The starting design is a 91-residue minibinder that lays a strand and a helix against a Post-SET domain-containing protein from Flavobacteriales. The target sequence may be just one domain of that protein.

Target: MDKPLDTFYLELVVTACQMREDNIWMQGDLEIRFNTEKPYADSDIINTEEFYNSIYSDGEFEIFSCCCGVPECSGWIKGIKVSHIDNKYIKWINLNTGKTWLFEKKRLEEGLKEIEEEVENYKKFFKEKGIDYVGYGY

Starting binder: GVELKMKIKGFVIVVEIIWDNDDDKPLILTLKPSKDDDKFDEDDEKDKKKIKKFEKKAKKIVKKFKKSDKSKEGIRKLKRKLAEAQIEFLQ

Helix 2 of the binder supplies most of the interface. Its K72, R76 and K79 form salt bridges with target glutamates, its A83 and I87 rest against target F126, and its Q86 hydrogen-bonds to the backbone of a target strand. Strand 3 sits more lightly, with binder I28 against target R33.

Every structure and effect here is a model's prediction, untested in the lab. Each step makes one or more swaps in the parent sequence, meaning the best design so far. Residues belong to the binder unless marked as the target's.

## Step 1: K25W+L29H

Q: In strand 3, K25 lies against target R107 and L29 grazes target E11. What does K25W+L29H do?

A: Predicted affinity is about the same, so the parent sequence stays. W25 keeps the contact with target R107 and H29 makes a backbone hydrogen bond to target E11, while L90 loses target Q18. The gain and loss may cancel.

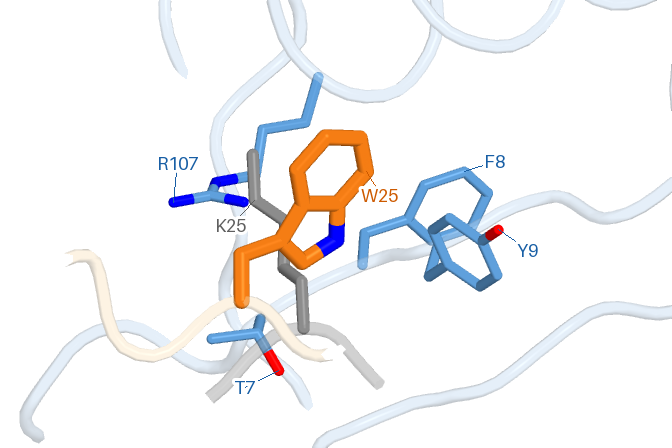
K25W beside target T7, Y9 and R107, with the old side chain gray, the new one orange and target residues blue. These views use one predicted model apiece and draw its polar contacts as dashes; the text counts only contacts that most of the models share.

## Step 2: L27V+Q86R

Q: L27 in strand 3 brushes target Y9 and E11, and Q86 bonds to the backbone of target V14 and A16. How does L27V+Q86R fare?

A: It is predicted to weaken binding and is dropped. The model cannot place the binder reliably. Arginine may be too long to reproduce glutamine's hydrogen bonds, though this step cannot separate the swaps.

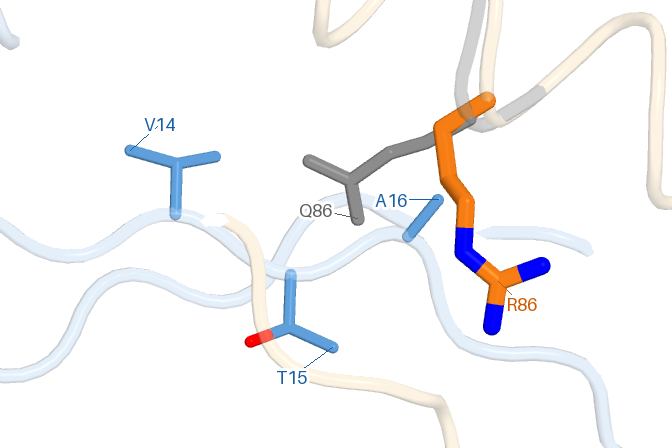
Q86R with target V14, T15 and A16.

## Step 3: L29I

Q: L29 has only a glancing contact with target E11. Does L29I matter?

A: Yes, it is expected to enhance affinity, and it joins the parent sequence. I29 itself remains marginal, but I28 gains packing and a backbone hydrogen bond with target Y9, and T30 reaches target V13. Beta-branched residues favor strands, so isoleucine may steady its neighbors against the target.

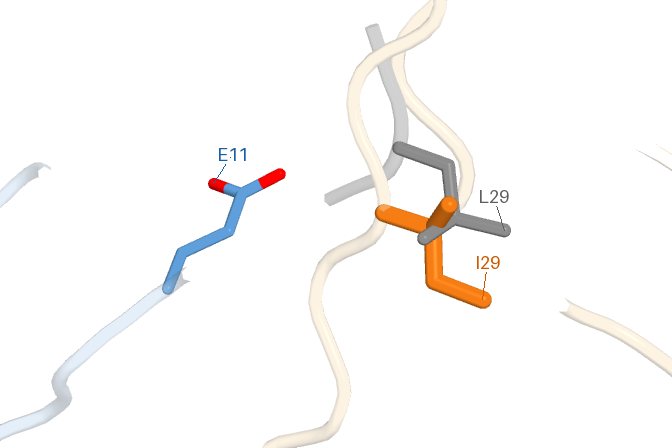
L29I with target E11.

## Step 4: P26F+R80N

Q: P26 in strand 3 touches target Y9, and R80 in helix 2 leans on target F125. What follows from P26F+R80N?

A: The modelled interaction gets stronger, and both swaps carry forward. F26 spreads across target T7, Y9 and T36. N80 keeps target F125 and hydrogen-bonds to target N121, while R76 trades its salt bridge with target E117 for contact with that same asparagine. Broader packing, the new hydrogen bond or both could be responsible.

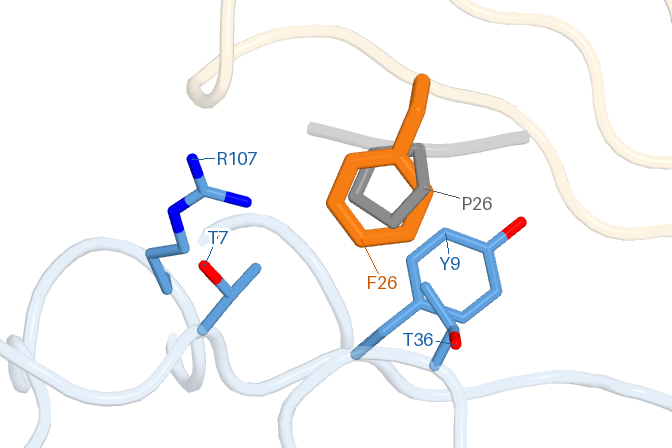
P26F with target T7, Y9, T36 and R107.

## Step 5: A83V

Q: The methyl group of A83 in helix 2 meets target F126. What happens with A83V?

A: Predicted affinity is much lower, so alanine stays. Valine also reaches target Y122, but the binder shifts: F26 leaves target T7 and Y9, and I28 loses its backbone bond. Extra bulk under the helix probably levers strand 3 out of place.

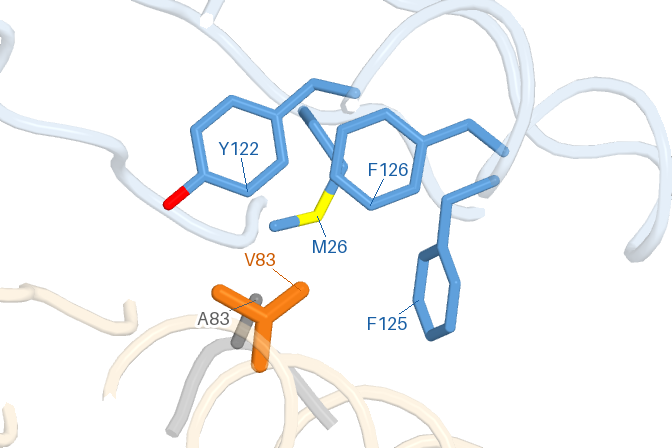
A83V among target M26, Y122, F125 and F126.

## Step 6: E16K+T30K

Q: E16 in strand 2 skims target T36. T30 in strand 3 hydrogen-bonds to target E11 and R33 and touches target V13. What about E16K+T30K?

A: The pair is strongly disfavored by the calculation and discarded. Neither lysine finds a lasting partner, and the binder moves, breaking strand 3's contacts with target Y9. Losing threonine's short-range hydrogen bonds is a plausible cause, although E16K may contribute.

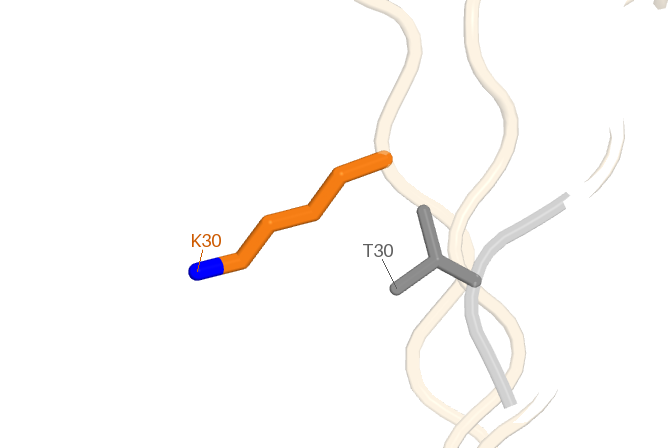
T30K, with the old binder laid onto the new pose and no target residue near enough to draw.

## Step 7: I87V

Q: I87 in helix 2 nestles against target M26, F126 and I131. How does I87V compare?

A: Predicted binding is essentially unchanged, and the parent sequence keeps isoleucine. Of those partners, valine retains only target I131, which suggests that this position can spare some packing.

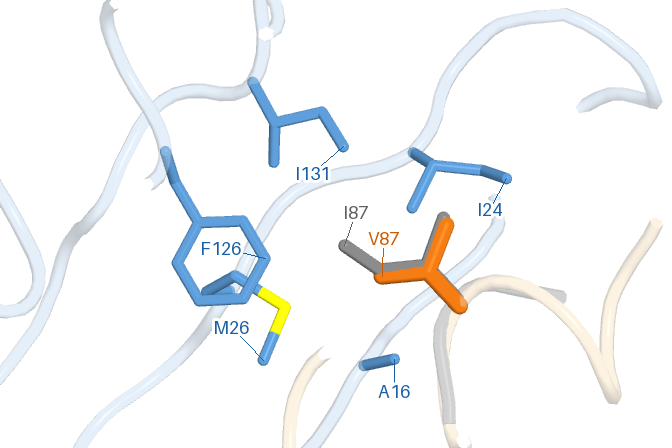
I87V with target M26, F126 and I131.

## Step 8: F26P+A83V

Q: F26 covers target T7, Y9 and T36, while A83 meets target F126. Where does F26P+A83V lead?

A: It is expected to reduce affinity and is not kept. Proline gives up target T36, valine again adds target Y122, and K25 gains a salt bridge to target E114. Crowding at position 83 may be the problem again, but the contacts do not establish why the penalty is milder than for A83V alone.

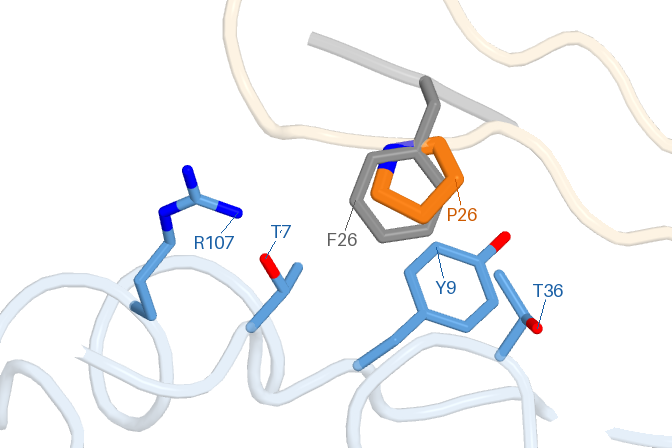
F26P with target T7, Y9 and T36.

## Step 9: N80L

Q: N80 hydrogen-bonds to target N121 and touches target F125. What does the similarly sized, nonpolar swap N80L do?

A: The modelled interaction gets much weaker, so asparagine remains. Leucine contacts target Y122 and F125 but cannot make the hydrogen bond. Although R76 gains salt bridges to target E114 and E117, strand 3 loses packing with target Y9 and V13. Asparagine may hold the helix in a position that also suits the strand.

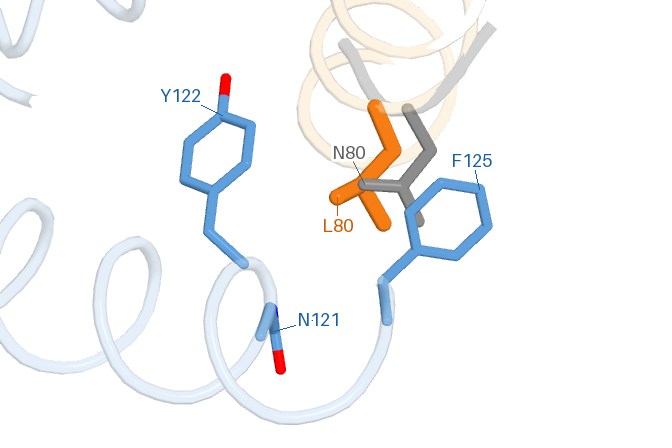
N80L with target N121, Y122 and F125.

## Step 10: K32L+Q86F

Q: K32 in strand 3 lightly brushes target V13 and T15, and Q86 bonds to the backbone of target V14. How does K32L+Q86F turn out?

A: It is predicted to weaken binding sharply and is set aside. No dependable binding arrangement emerges. Phenylalanine's ring cannot replace glutamine's hydrogen bond, which may matter, but either swap could be at fault.

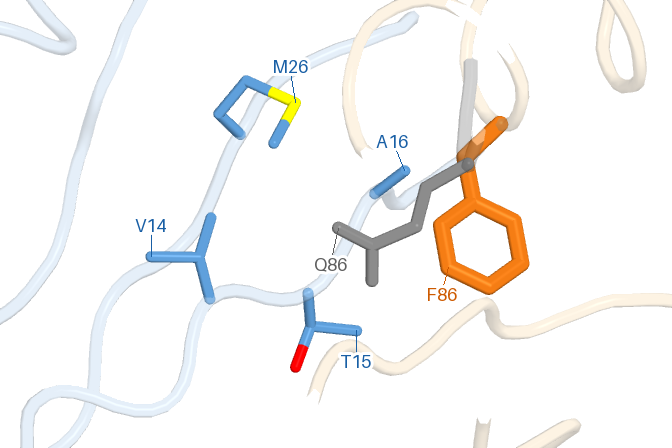
Q86F with target V14, T15, A16 and M26.

## Step 11: K32Y

Q: K32 sits at the fringe of target V13 and T15. What is the effect of K32Y?

A: Predicted affinity is lower, and lysine stays. Tyrosine does settle against target V13, so the contacts leave the decline unexplained.

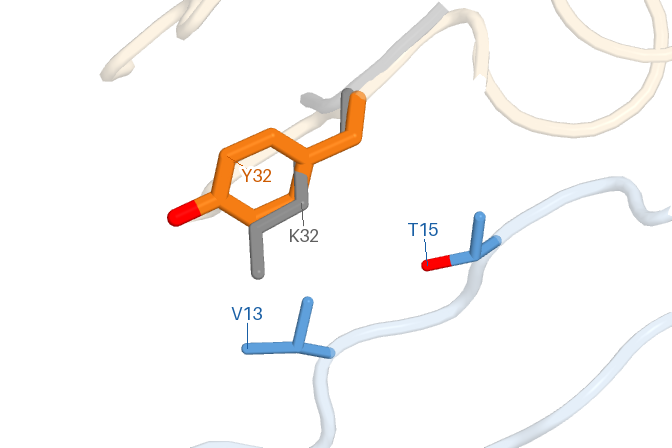
K32Y with target V13 and T15.

## Step 12: I28H+E84F

Q: I28 lies against target Y9, E11, R33 and T36. E84 in helix 2 touches target F125 and forms a salt bridge with target K129. What comes of I28H+E84F?

A: The calculation disfavors it, and neither swap is kept. Histidine preserves the backbone bond and adds a hydrogen bond to target E11, but loses target R33 and T36. Phenylalanine adds target F126 at the cost of the salt bridge. Either trade could be a poor one.

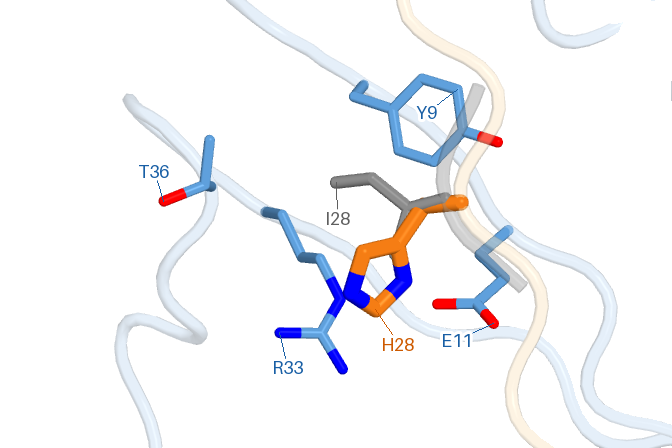
I28H with target Y9, E11, R33 and T36.

## Step 13: I28E

Q: I28 combines side-chain packing with a backbone hydrogen bond to target Y9. How does the design respond to I28E?

A: The swap is expected to reduce affinity greatly and is rejected. Glutamate holds no stable contact, the binder shifts, and F26 and T30 lose contacts too. A negative charge near target E11, together with lost hydrophobic packing, probably unseats the strand.

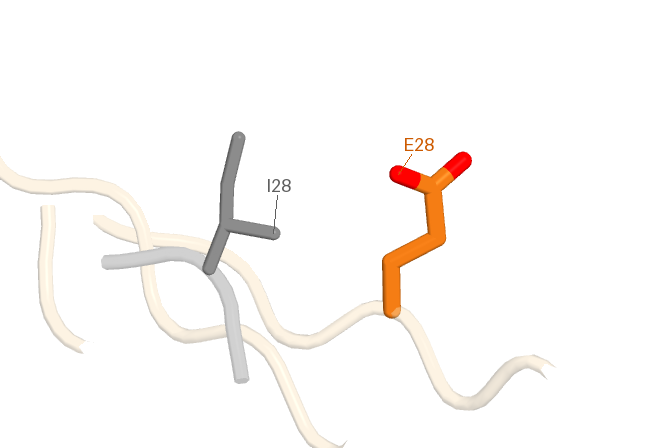
I28E, with the old binder overlaid on the new pose and no target residue within drawing range.

## Step 14: A83F

Q: A83 faces the aromatic ring of target F126. What does A83F bring?

A: The modelled interaction gets weaker, leaving the parent sequence as it is. The new ring reaches target V14, M26, Y122 and F126, but with the binder in a different pose. It seems to fit only by rearranging the interface.

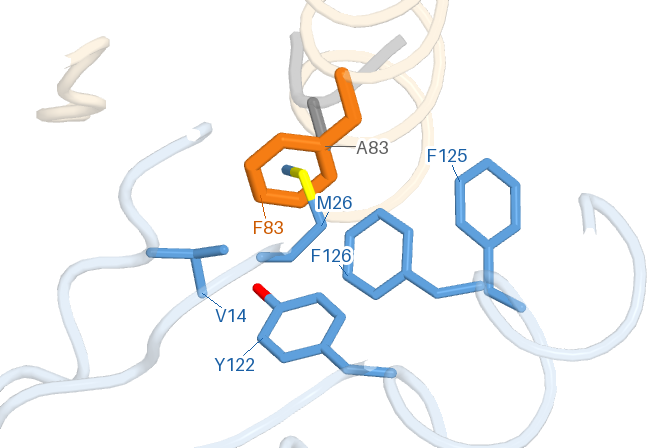
A83F among target V14, M26, Y122 and F126.

## Step 15: K79H+N80Y

Q: In helix 2, K79 forms a salt bridge with target E118, and N80 engages target N121 and F125. What happens with K79H+N80Y?

A: Predicted affinity is far lower, and the pair is dropped. The binder's placement becomes uncertain. Mostly neutral histidine would weaken the charge pairing, and tyrosine may be too large for asparagine's site, but their effects cannot be told apart.

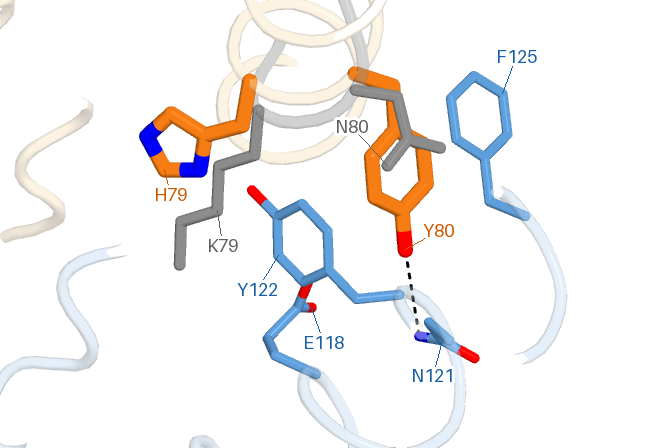
K79H+N80Y with target E118, N121, Y122 and F125.

## Step 16: A83S

Q: A83 offers target F126 just a methyl group. What if A83S adds a hydroxyl?

A: This is predicted to weaken binding, so alanine is retained. Serine still touches target F126, and Q86 gains contact with target A16. A hydroxyl is probably costly to bury here. Taken with valine and phenylalanine, this suggests that the site prefers something both tiny and nonpolar.

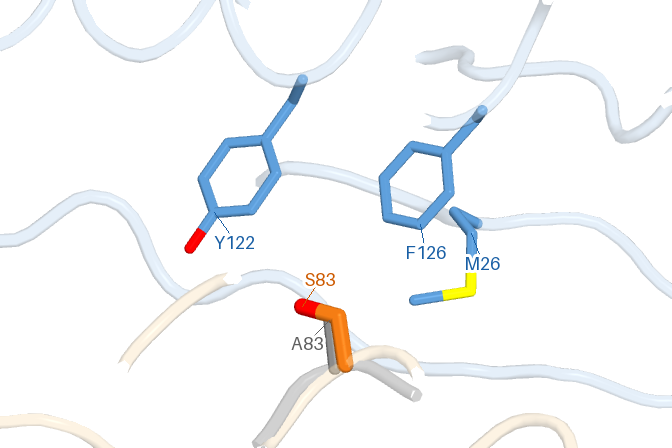
A83S with target M26, Y122 and F126.

## Step 17: Q86M

Q: The amide of Q86 hydrogen-bonds to the backbone of target V14. How does Q86M do?

A: It is heavily disfavored by the calculation and goes no further. Methionine only grazes target A16, the binder shifts, and strand 3 loses contacts with target T7 and Y9. Since methionine is close to glutamine in size, the amide is probably what matters, consistent with the pairs containing Q86R and Q86F.

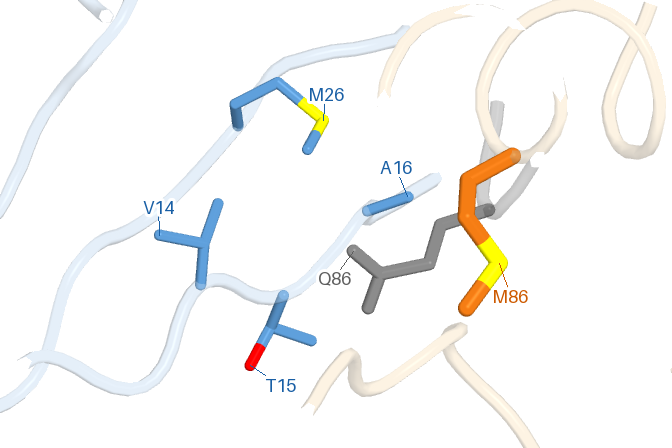
Q86M with target V14, T15 and A16.

## Step 18: L27V+K35L

Q: L27 makes faint contact with target Y9, and K35, in the loop after strand 3, forms a salt bridge with target D29. What does L27V+K35L do?

A: Predicted affinity is higher, and both swaps enter the parent sequence. V27 stays peripheral and L35 has no consistent partner. However, D24 gains a hydrogen bond to target T7, K32 gains a backbone bond to target T15, and S34 meets target C17, while I87 and Q91 lose target I131 and I24, respectively.

Valine may stabilize the strand, or releasing the salt bridge may let the loop settle. Neither is tested alone, and L27V also appears in the disfavored pair with Q86R.

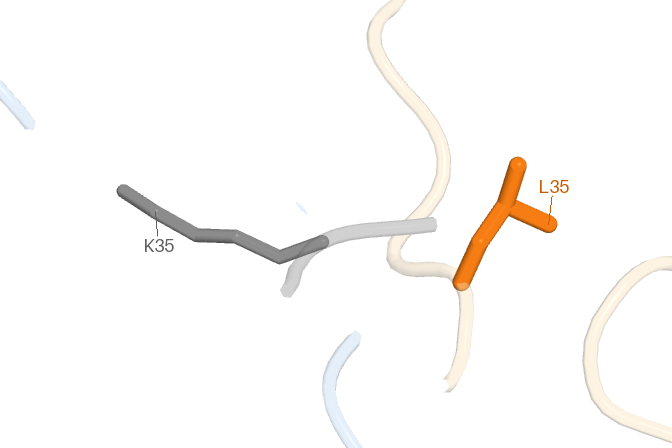
K35L, with the old binder superimposed on the new pose and no target residue close enough to show.

## Step 19: K32H+N80L

Q: K32 now has a backbone bond to target T15, and N80 still engages target N121 and F125. How does K32H+N80L fare?

A: It is expected to reduce affinity substantially and is not adopted. Histidine merely brushes target T15 and A16, and leucine again exchanges target N121 for target Y122. K72 and R76 gain salt bridges, but D24 and T30 lose hydrogen bonds. This resembles N80L alone, so that swap may account for much of the loss.

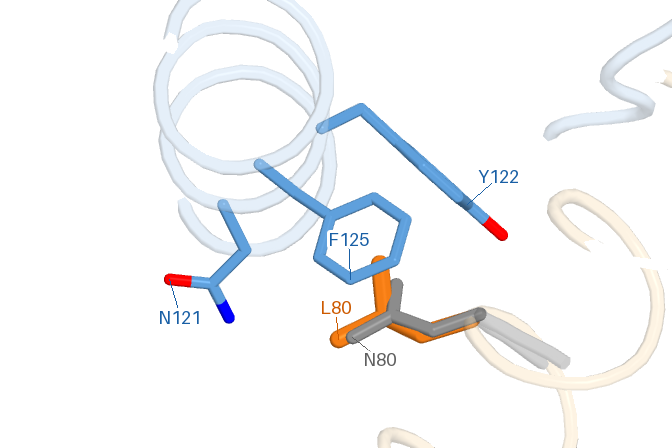
N80L beside target N121, Y122 and F125.

## What this target wants

The best design comes from step 18 and carries P26F+L27V+L29I+K35L+R80N. Its predicted affinity is much higher than the starting design's, and the model is confident in its interface.

Final binder: GVELKMKIKGFVIVVEIIWDNDDDKFVIITLKPSLDDDKFDEDDEKDKKKIKKFEKKAKKIVKKFKKSDKSKEGIRKLKNKLAEAQIEFLQ

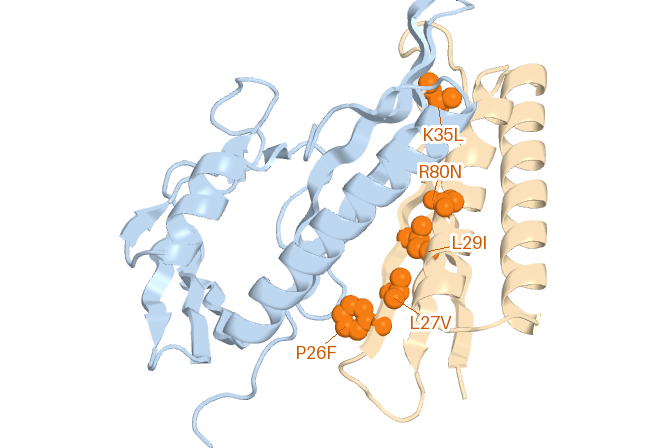
The final complex, with the target pale blue, the binder pale orange and side chains that differ from the start as orange spheres.

The predictions favor a binder strand whose positions 28, 30 and 32 make backbone hydrogen bonds to target Y9, E11 and T15. That strand does best with aromatic F26, hydrophobic I28, small polar T30 and lysine at 32. Beta-branched residues at 27 and 29 may support its shape while hardly meeting the target themselves.

On the helix, the predictions favor amides at 80 and 86, bonding to target N121 and to the backbone of target V14 and A16, with tiny, nonpolar A83 between them. K72, K79 and E84 complement target E117, E118 and K129. Hydrophobic I87 and L90 complete the surface, and valine is tolerated at 87.

The calculations argue against bulk or polarity at 83, a negative charge at 28, and replacing either amide with a hydrophobic side chain. Extra packing or salt bridges on the helix are not expected to improve binding when they come at the expense of the strand's contacts.